Researcher: The starting design is a 63-residue minibinder against an IF rod domain-containing protein from Spirurina.

Target: MDQETLNRIDFQNQVQTLLEEIDFMRRVHDQEINELQAMAARDTTPENREYFKNELSSAIRDIRAEYDQICNMNRTDMESWYKLKVQEIQTQSTRQNLEQGYAKEEVKRLRVQLSELRGKLADLEGRNSLLEKQMQELNYQLEDDQRSYEAALNDRDAQIRKMREECQALMMELQMLLDTKQVCQ

Starting binder: MSEQDLKELQEFNAKFMERTKGFKETVKNLKSTPGTNLVKKVALKLIDEIQKAQQEQKEILDS

The predicted pose of the binder on its target:
């Protein structure tokens, strides 16, 4: 049970207590006045009876009217105040419930959005990992191609050097043959 | 319950006590004759009981 509900219950109890006391005071006053009227009705001397009846009846009427007016004023003041406070509490409670409901729905919506974004992030991270793996494989292929090309260049250079050596050896043989022919006359 | 609500209830009870005090003075000021003395006596006794109840309510609201 929240604090607003507890405050409302305490408030209603205090107002009800005051209203019950107003009603109690009215009932007690009415009972005492009725007993006075019964006592006056039992007095029987003829001349005093008429005088007493008129004065007592007038005094009782005046006292009762003023007491009823005071009780009505107290009741009207308290009931008007209570009505306004109930309206205030209902309006505040309705606004708080609506605000709380909107906040709860916004939290739910944001949680769904967060879950969706986390899923998209995981998918993108998976795609990046795959692309990095493909790039690494392509780099290995490029390195292999470079090594093969360099090896092919080195073989060609070696073949060229060998051909140059063979040419030089053939030129030396030719020179020796030319020198031998000279010696024979 | 808010502190303002309690203060307003205390003010209402104080207003009710003041109205009862005025009523007591009105009864005291009624013309005293053999026909009205008994009514005044009983009414003043009743008003004293009402004032006692209102004082008890004030003590509850102040606690």
């Amino acid at each position: 049970m929240d604090q607003e509900t507890l405050n409302r219950i305490d408030f209603q109890n205090q107002v009800q207590t005051l209203l019950e006391e107003i009603d109690f005071m009215r009932r007690v006053h009415d009972q005492e006045i009725n007993e006075l009227q019964a006592m006056a009705a039992r007095d029987t001397t003829p001349e005093n009876r008429e005088y007493f009846k008129n004065e007592l009846s007038s005094a009782i009427r005046d006292i009762r009217a003023e007491y009823d007016q005071i009780c009505n004023m107290n009741r009207t003041d308290m009931e008007s105040w209570y009505k306004l406070k109930v309206q205030e509490i209902q309006t505040q409670s309705t606004r708080q419930n609506l605000e709380q409901g909107y906040a709860k729905e916004e939290v739910k919506r944001l949680r769904v959005q967060l879950s969706e974004l986390r899923g998209k992030l995981a998918d993108l991270e998976g795609r990046n990992s795959l692309l990095e793996k493909q790039m690494q494989e392509l780099n290995y292929q490029l390195e292999d191609d470079q090594r093969s090309y360099e090896a092919a260049l080195n073989d060609r250079d070696a073949q060229i050097r060998k051909m140059r050596e063979e040419c030089q050896a053939l030129m030396m043989e030719l020179q020796m043959l030319l020198d031998t022919k000279q010696v024979c006359q | 319950m808010s502190e303002q609500d309690l203060k307003e209830l205390q003010e209402f009870n104080a207003k009710f006590m003041e109205r009862t005090k005025g009523f007591k003075e009105t009864v005291k000021n009624l013309k005293s004759t053999p026909g009205t003395n008994l009514v005044k006596k009983v009414a003043l006794k009743l008003i004293d009981e009402i004032q006692k109840a209102q004082q008890e309510q004030k003590e509850i609201l102040d606690s």

How does it sit?

Modeller: All structures and binding effects here come from computer prediction, with no laboratory measurement. The binder's first helix lays L9, F12, F16 and F23 along the target from W81 to I63, while its D5, E8, K15 and R19 form salt bridges with target K85 or D77. The loop meets target E55, and the second helix rests against target L56, I60 and Y67.

Researcher: The first step edits the binder with F to L at position 12 and V to A at 42. What happens?

Modeller: The pair is predicted to be advantageous and becomes the parent, the design that further edits build on. Binder L12 keeps target D77 and W81 but gives up M78, while A42 grazes target F24 and Q31 where valine had no steady contact. Smaller side chains may let the helices settle, though neither edit is isolated.

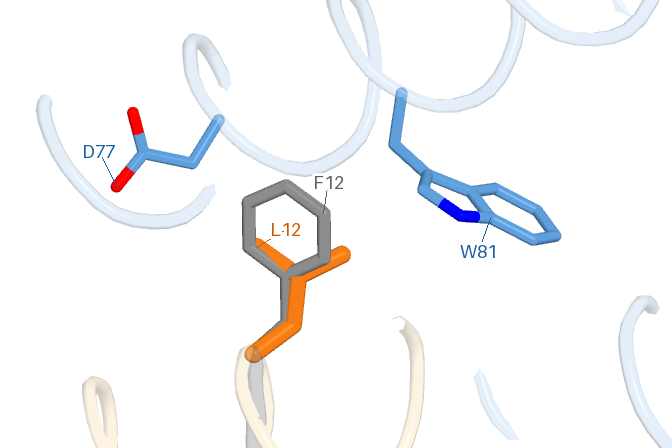
F to L at position 12 beside target D77 and W81, with the old side chain gray, the new orange and the target blue. Each close-up shows one of several predicted models, with close polar atoms joined by dashes; only those that persist from model to model count as bonds in the text.

Researcher: What about L to F at position 9, L to Q at 38 and E to D at 49?

Modeller: The predicted effect is strongly negative, so the parent stays. Binder L9 lay against target L6 and W81, L38 against Q31 and E35, and E49 near the like-charged E20. The variant cannot be placed reliably, leaving the cause unclear.

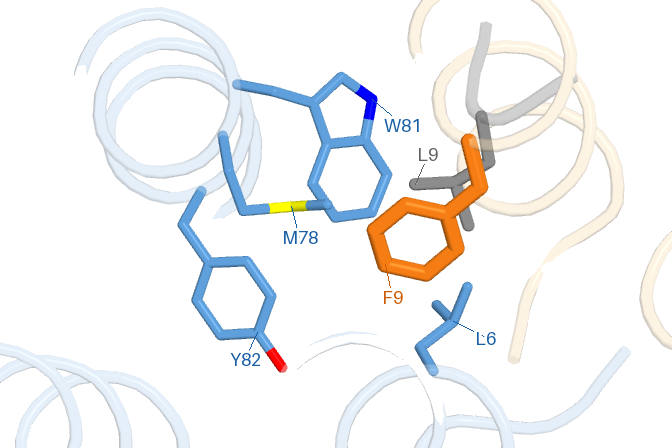
L to F at position 9, near target L6, M78 and W81.

Researcher: And F to R at position 16 with L to I at 46?

Modeller: This design is far more likely to bind, by the model, and is the new parent. Binder F16 touched target N74 and M78; arginine keeps N74 and forms a salt bridge with E20. Binder I46 keeps target F24 and exchanges E20 for R27. Offering that acid a positive partner in place of a hydrophobic neighbour plausibly helps.

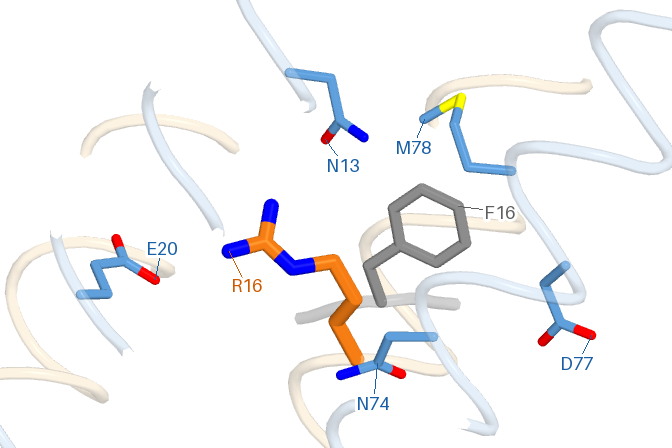
F to R at position 16, with target E20, N74 and M78.

Researcher: How about L to I at position 12, T to I at 26 and E to F at 49?

Modeller: They are predicted to be very damaging and are dropped. No dependable arrangement emerges. Phenylalanine cannot reproduce binder E49's salt bridge with target R27, but the isoleucines could also disturb packing at target W81 and E66.

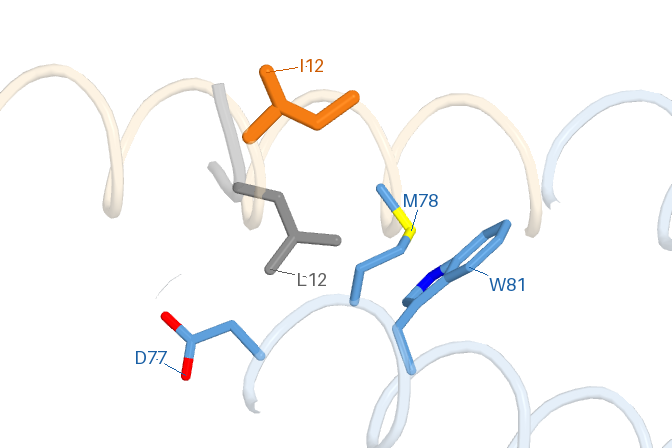
L to I at position 12, near target D77, M78 and W81.

Researcher: What do R to T at position 19 and I to V at 46 do?

Modeller: Binding becomes much less likely, by the model, with no settled placement. The parent's R19 lies along target I70 and M73, hydrogen-bonds to N74 and pairs with D77. Threonine lacks that reach and charge, and valine may cover target F24 less well.

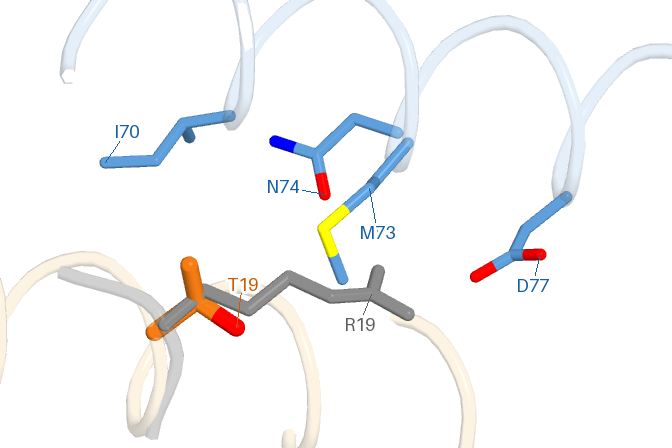
R to T at position 19, with target I70, M73, N74 and D77.

Researcher: Take T to I at position 20 and A to L at 42.

Modeller: The predicted effect is heavily negative, and neither is kept. Binder position 20 merely shifts a faint contact from target I70 to Y67. Binder A42 sat against target Q31, whereas leucine only brushes Q31 and R27, perhaps because the site favors something small.

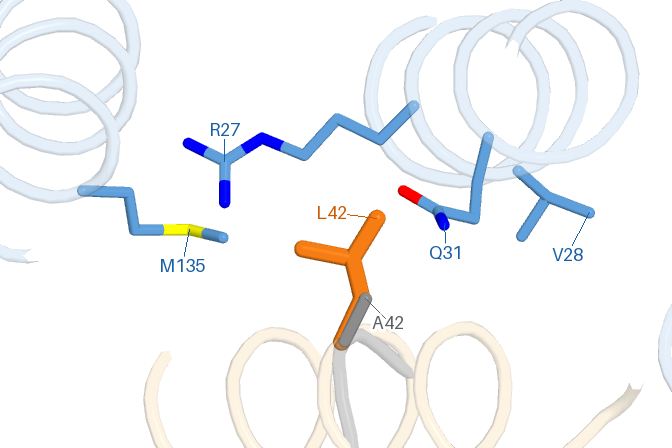
A to L at position 42, near target R27, V28 and Q31.

Researcher: And V to N at position 39 with A to G at 53?

Modeller: That step is predicted to be severely damaging, so the parent stands. Binder V39 nestled against target Q31, L56 and I60, which asparagine only skims. A polar amide probably suits this largely hydrophobic patch poorly. Glycine still grazes target E20, but may loosen the helix.

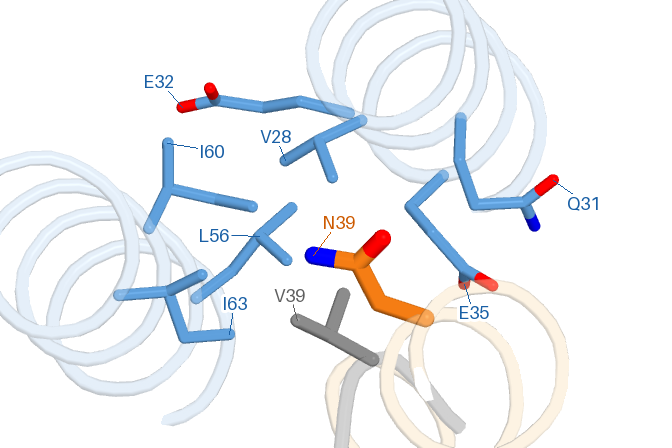
V to N at position 39, with target Q31, L56 and I60.

Researcher: What of K to V at position 15, L to V at 38 and E to W at 49?

Modeller: The variant is far less likely to bind, by the model, and is set aside without a credible placement. It removes binder K15's charge beside target D77, shortens the side chain against target E35 and sacrifices the salt bridge to target R27. Any could matter.

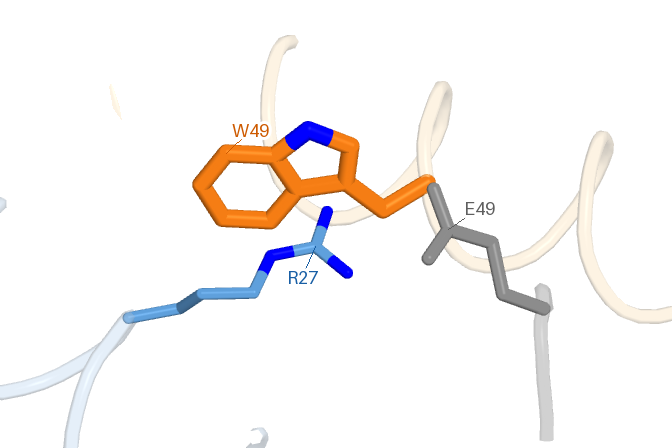
E to W at position 49, beside target R27.

Researcher: How do L to Y at position 9, V to L at 27 and E to D at 59 fare?

Modeller: The predicted effect is positive, and all pass into the new parent. Binder L9 touched target W81; tyrosine also reaches I9 and M78. Binder L27 rests on target I63, which valine hardly reached, while position 59 stays off the interface. Fuller hydrophobic packing is a reasonable explanation.

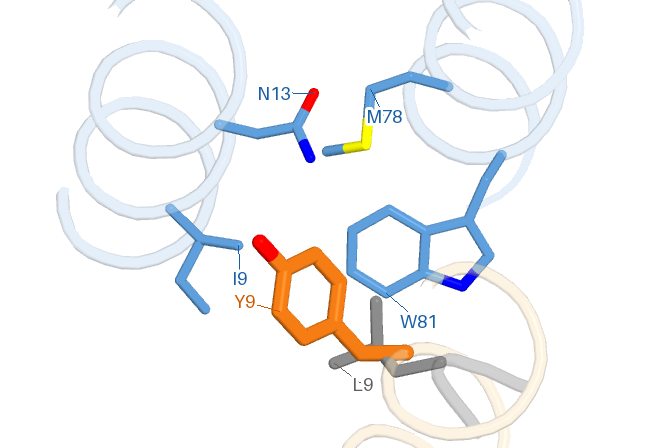
L to Y at position 9, with target I9, M78 and W81.

Researcher: Suppose the edits are Y to L at position 9 and I to L at 50.

Modeller: They are predicted to be damaging, so the parent remains. Binder L9 keeps target W81 but trades I9 and M78 for L6. Binder L50 keeps target E20 and swaps F24 for Y67, and the binder's K15 loses its bridge to target D77. This fits tyrosine being useful without proving it.

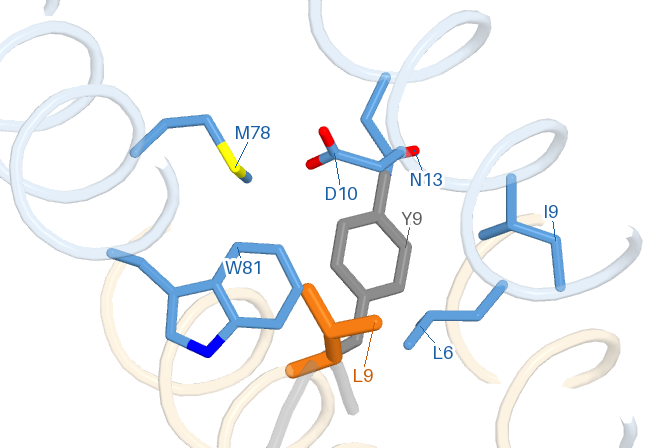
Y to L at position 9, with target L6, I9, M78 and W81.

Researcher: What about R to L at position 16 and I to Q at 46?

Modeller: The predicted effect is sharply negative; both are discarded, and the binder's placement is uncertain. Leucine cannot pair with target E20 as arginine did, and glutamine is probably a poorer partner than isoleucine for target F24's ring.

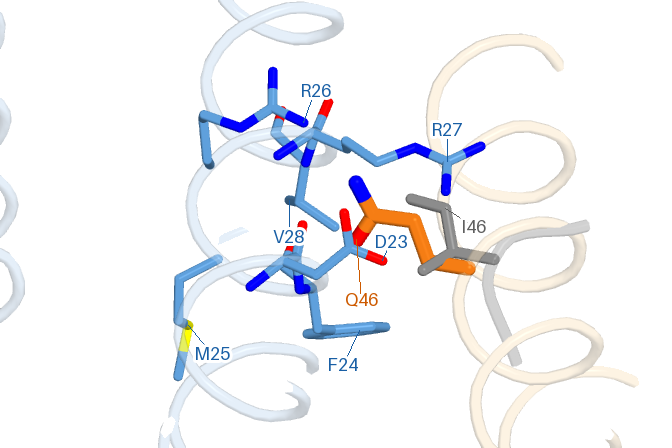
I to Q at position 46, near target F24 and R27.

Researcher: And Y to E at position 9, F to E at 23 and L to M at 30?

Modeller: This version is much less likely to bind, by the model, and is not kept. It finds no convincing fit. Binder F23 lay among target F24, E66, Y67 and I70, Y9 against W81, and L30 against I63. Replacing those aromatic rings with acids plausibly costs hydrophobic packing and invites repulsion from target E66.

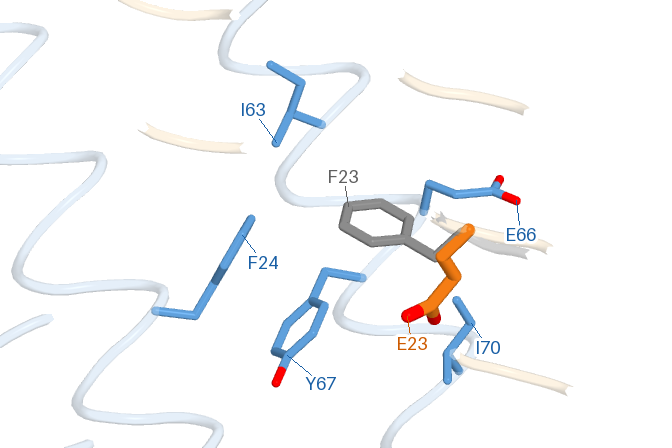
F to E at position 23, among target F24, E66, Y67 and I70.

Researcher: How about R to S at position 19 with T to H at 33?

Modeller: The pair is predicted to be highly damaging, leaving the parent unchanged. No trustworthy complex appears. Serine cannot supply arginine's salt bridge to target D77, and histidine may disrupt binder T33's hydrogen bond to target E55.

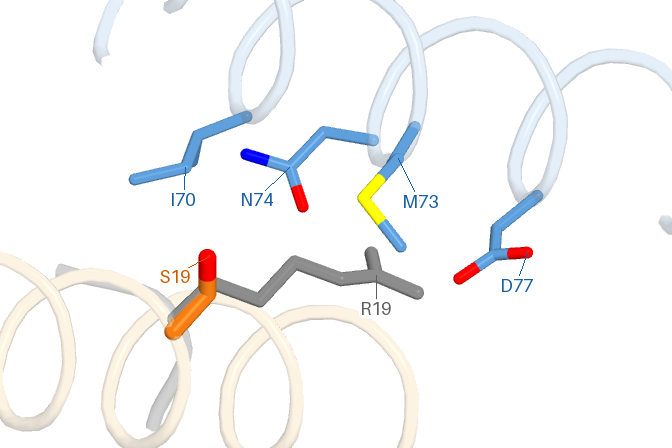
R to S at position 19, with target I70, M73, N74 and D77.

Researcher: What follows from R to M at position 16 and T to I at 26?

Modeller: A large negative predicted effect, so neither carries forward. Binder M16 keeps target N74 but loses T17 and the E20 salt bridge, and binder Q54's hydrogen bond to E20 also disappears. Binder I26 still meets target E66. Leaving E20 without those polar partners may be the cost.

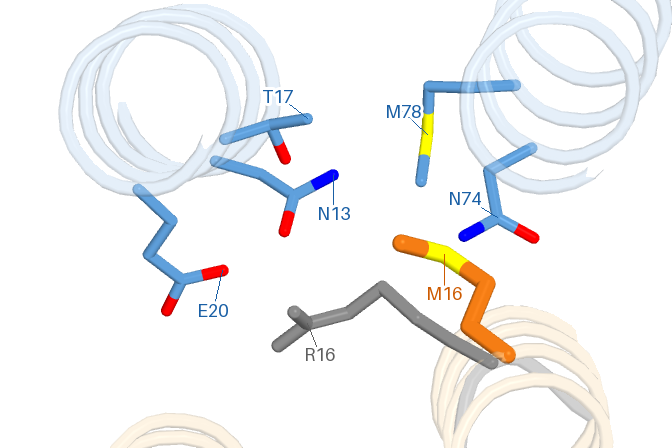
R to M at position 16, with target T17, E20 and N74.

Researcher: And R to K at position 16 with V to Y at 39?

Modeller: The result is far less likely to bind, by the model, and the parent holds. Lysine retains target N74 and the E20 salt bridge, though not T17. Tyrosine adds target V28, A59 and I63 to valine's L56 and I60, but binder L30, T36 and A43 lose their previous contacts. The ring may crowd the site; lysine's share is unknown.

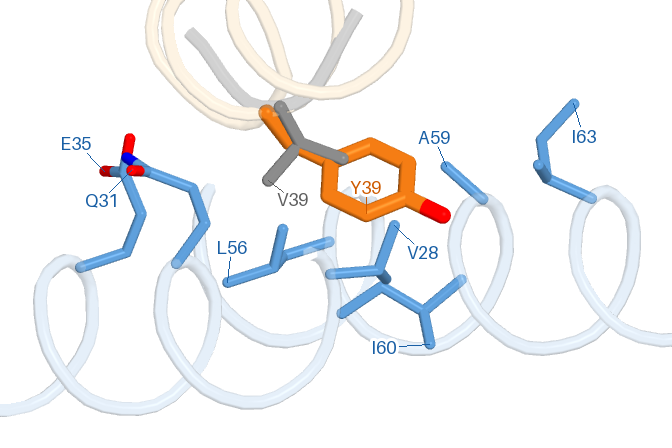
V to Y at position 39, among target V28, L56, A59, I60 and I63.

Researcher: What about D to W at position 5 and Y to E at 9?

Modeller: These are predicted to be very damaging and are not adopted. Tryptophan reaches target Q3, L6 and I89 but forfeits aspartate's salt bridge to K85. Binder E9 leaves target M78 and W81, and hydrogen-bonds to target D10's backbone while sitting near its negative charge. The new contacts apparently do not compensate.

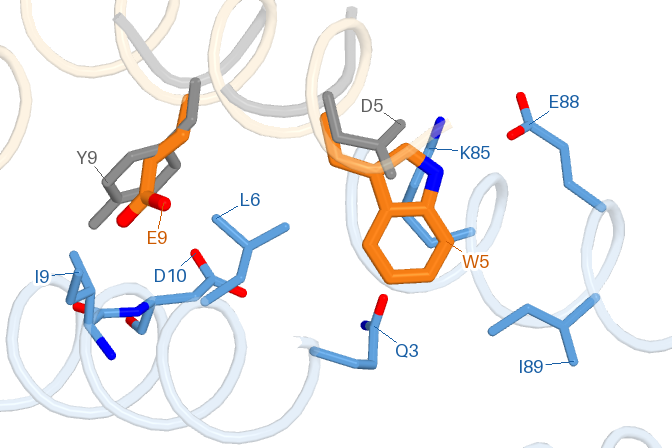
D to W at position 5 and Y to E at 9, near target I9, D10 and K85.

Researcher: Which design comes out best overall?

Modeller: The parent from step nine, carrying Y9, L12, R16, L27, A42, I46 and D59. It has a confidently modelled interface and is far more likely to bind than the start, by the model.

Final binder: MSEQDLKEYQELNAKRMERTKGFKETLKNLKSTPGTNLVKKAALKIIDEIQKAQQEQKDILDS

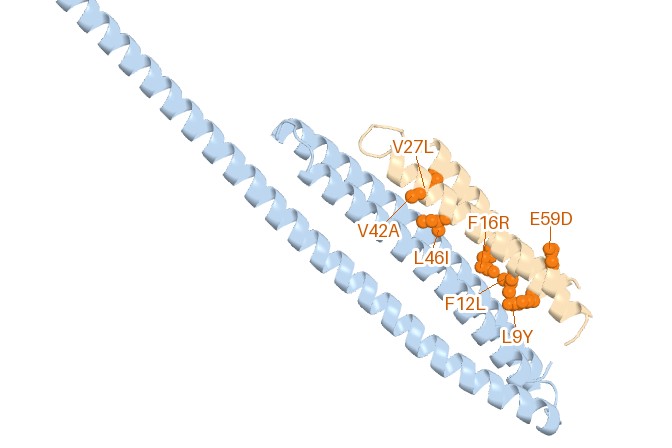
The final complex, with the target pale blue, the binder pale orange and side chains that differ from the start as orange spheres.

Researcher: So what does this target want?

Modeller: Since edits came in groups, individual preferences are inferences. The predictions favor a hydrophobic stripe: binder Y9 and L12 on target W81, F23 among F24, Y67 and I70, L27 and L30 on I63, V39 on L56 and I60, and I46 and I50 on F24.

They also favor matching polar partners: binder R16 for target E20, R19 for N74 and D77, D5 and E8 for K85, T33 for E55, and E49 for R27.

They disfavor acids at binder positions 9 and 23, short side chains at 19, uncharged ones at 16, aromatics at 49, polar amides at 39 and 46, and extra bulk at 39 and 42.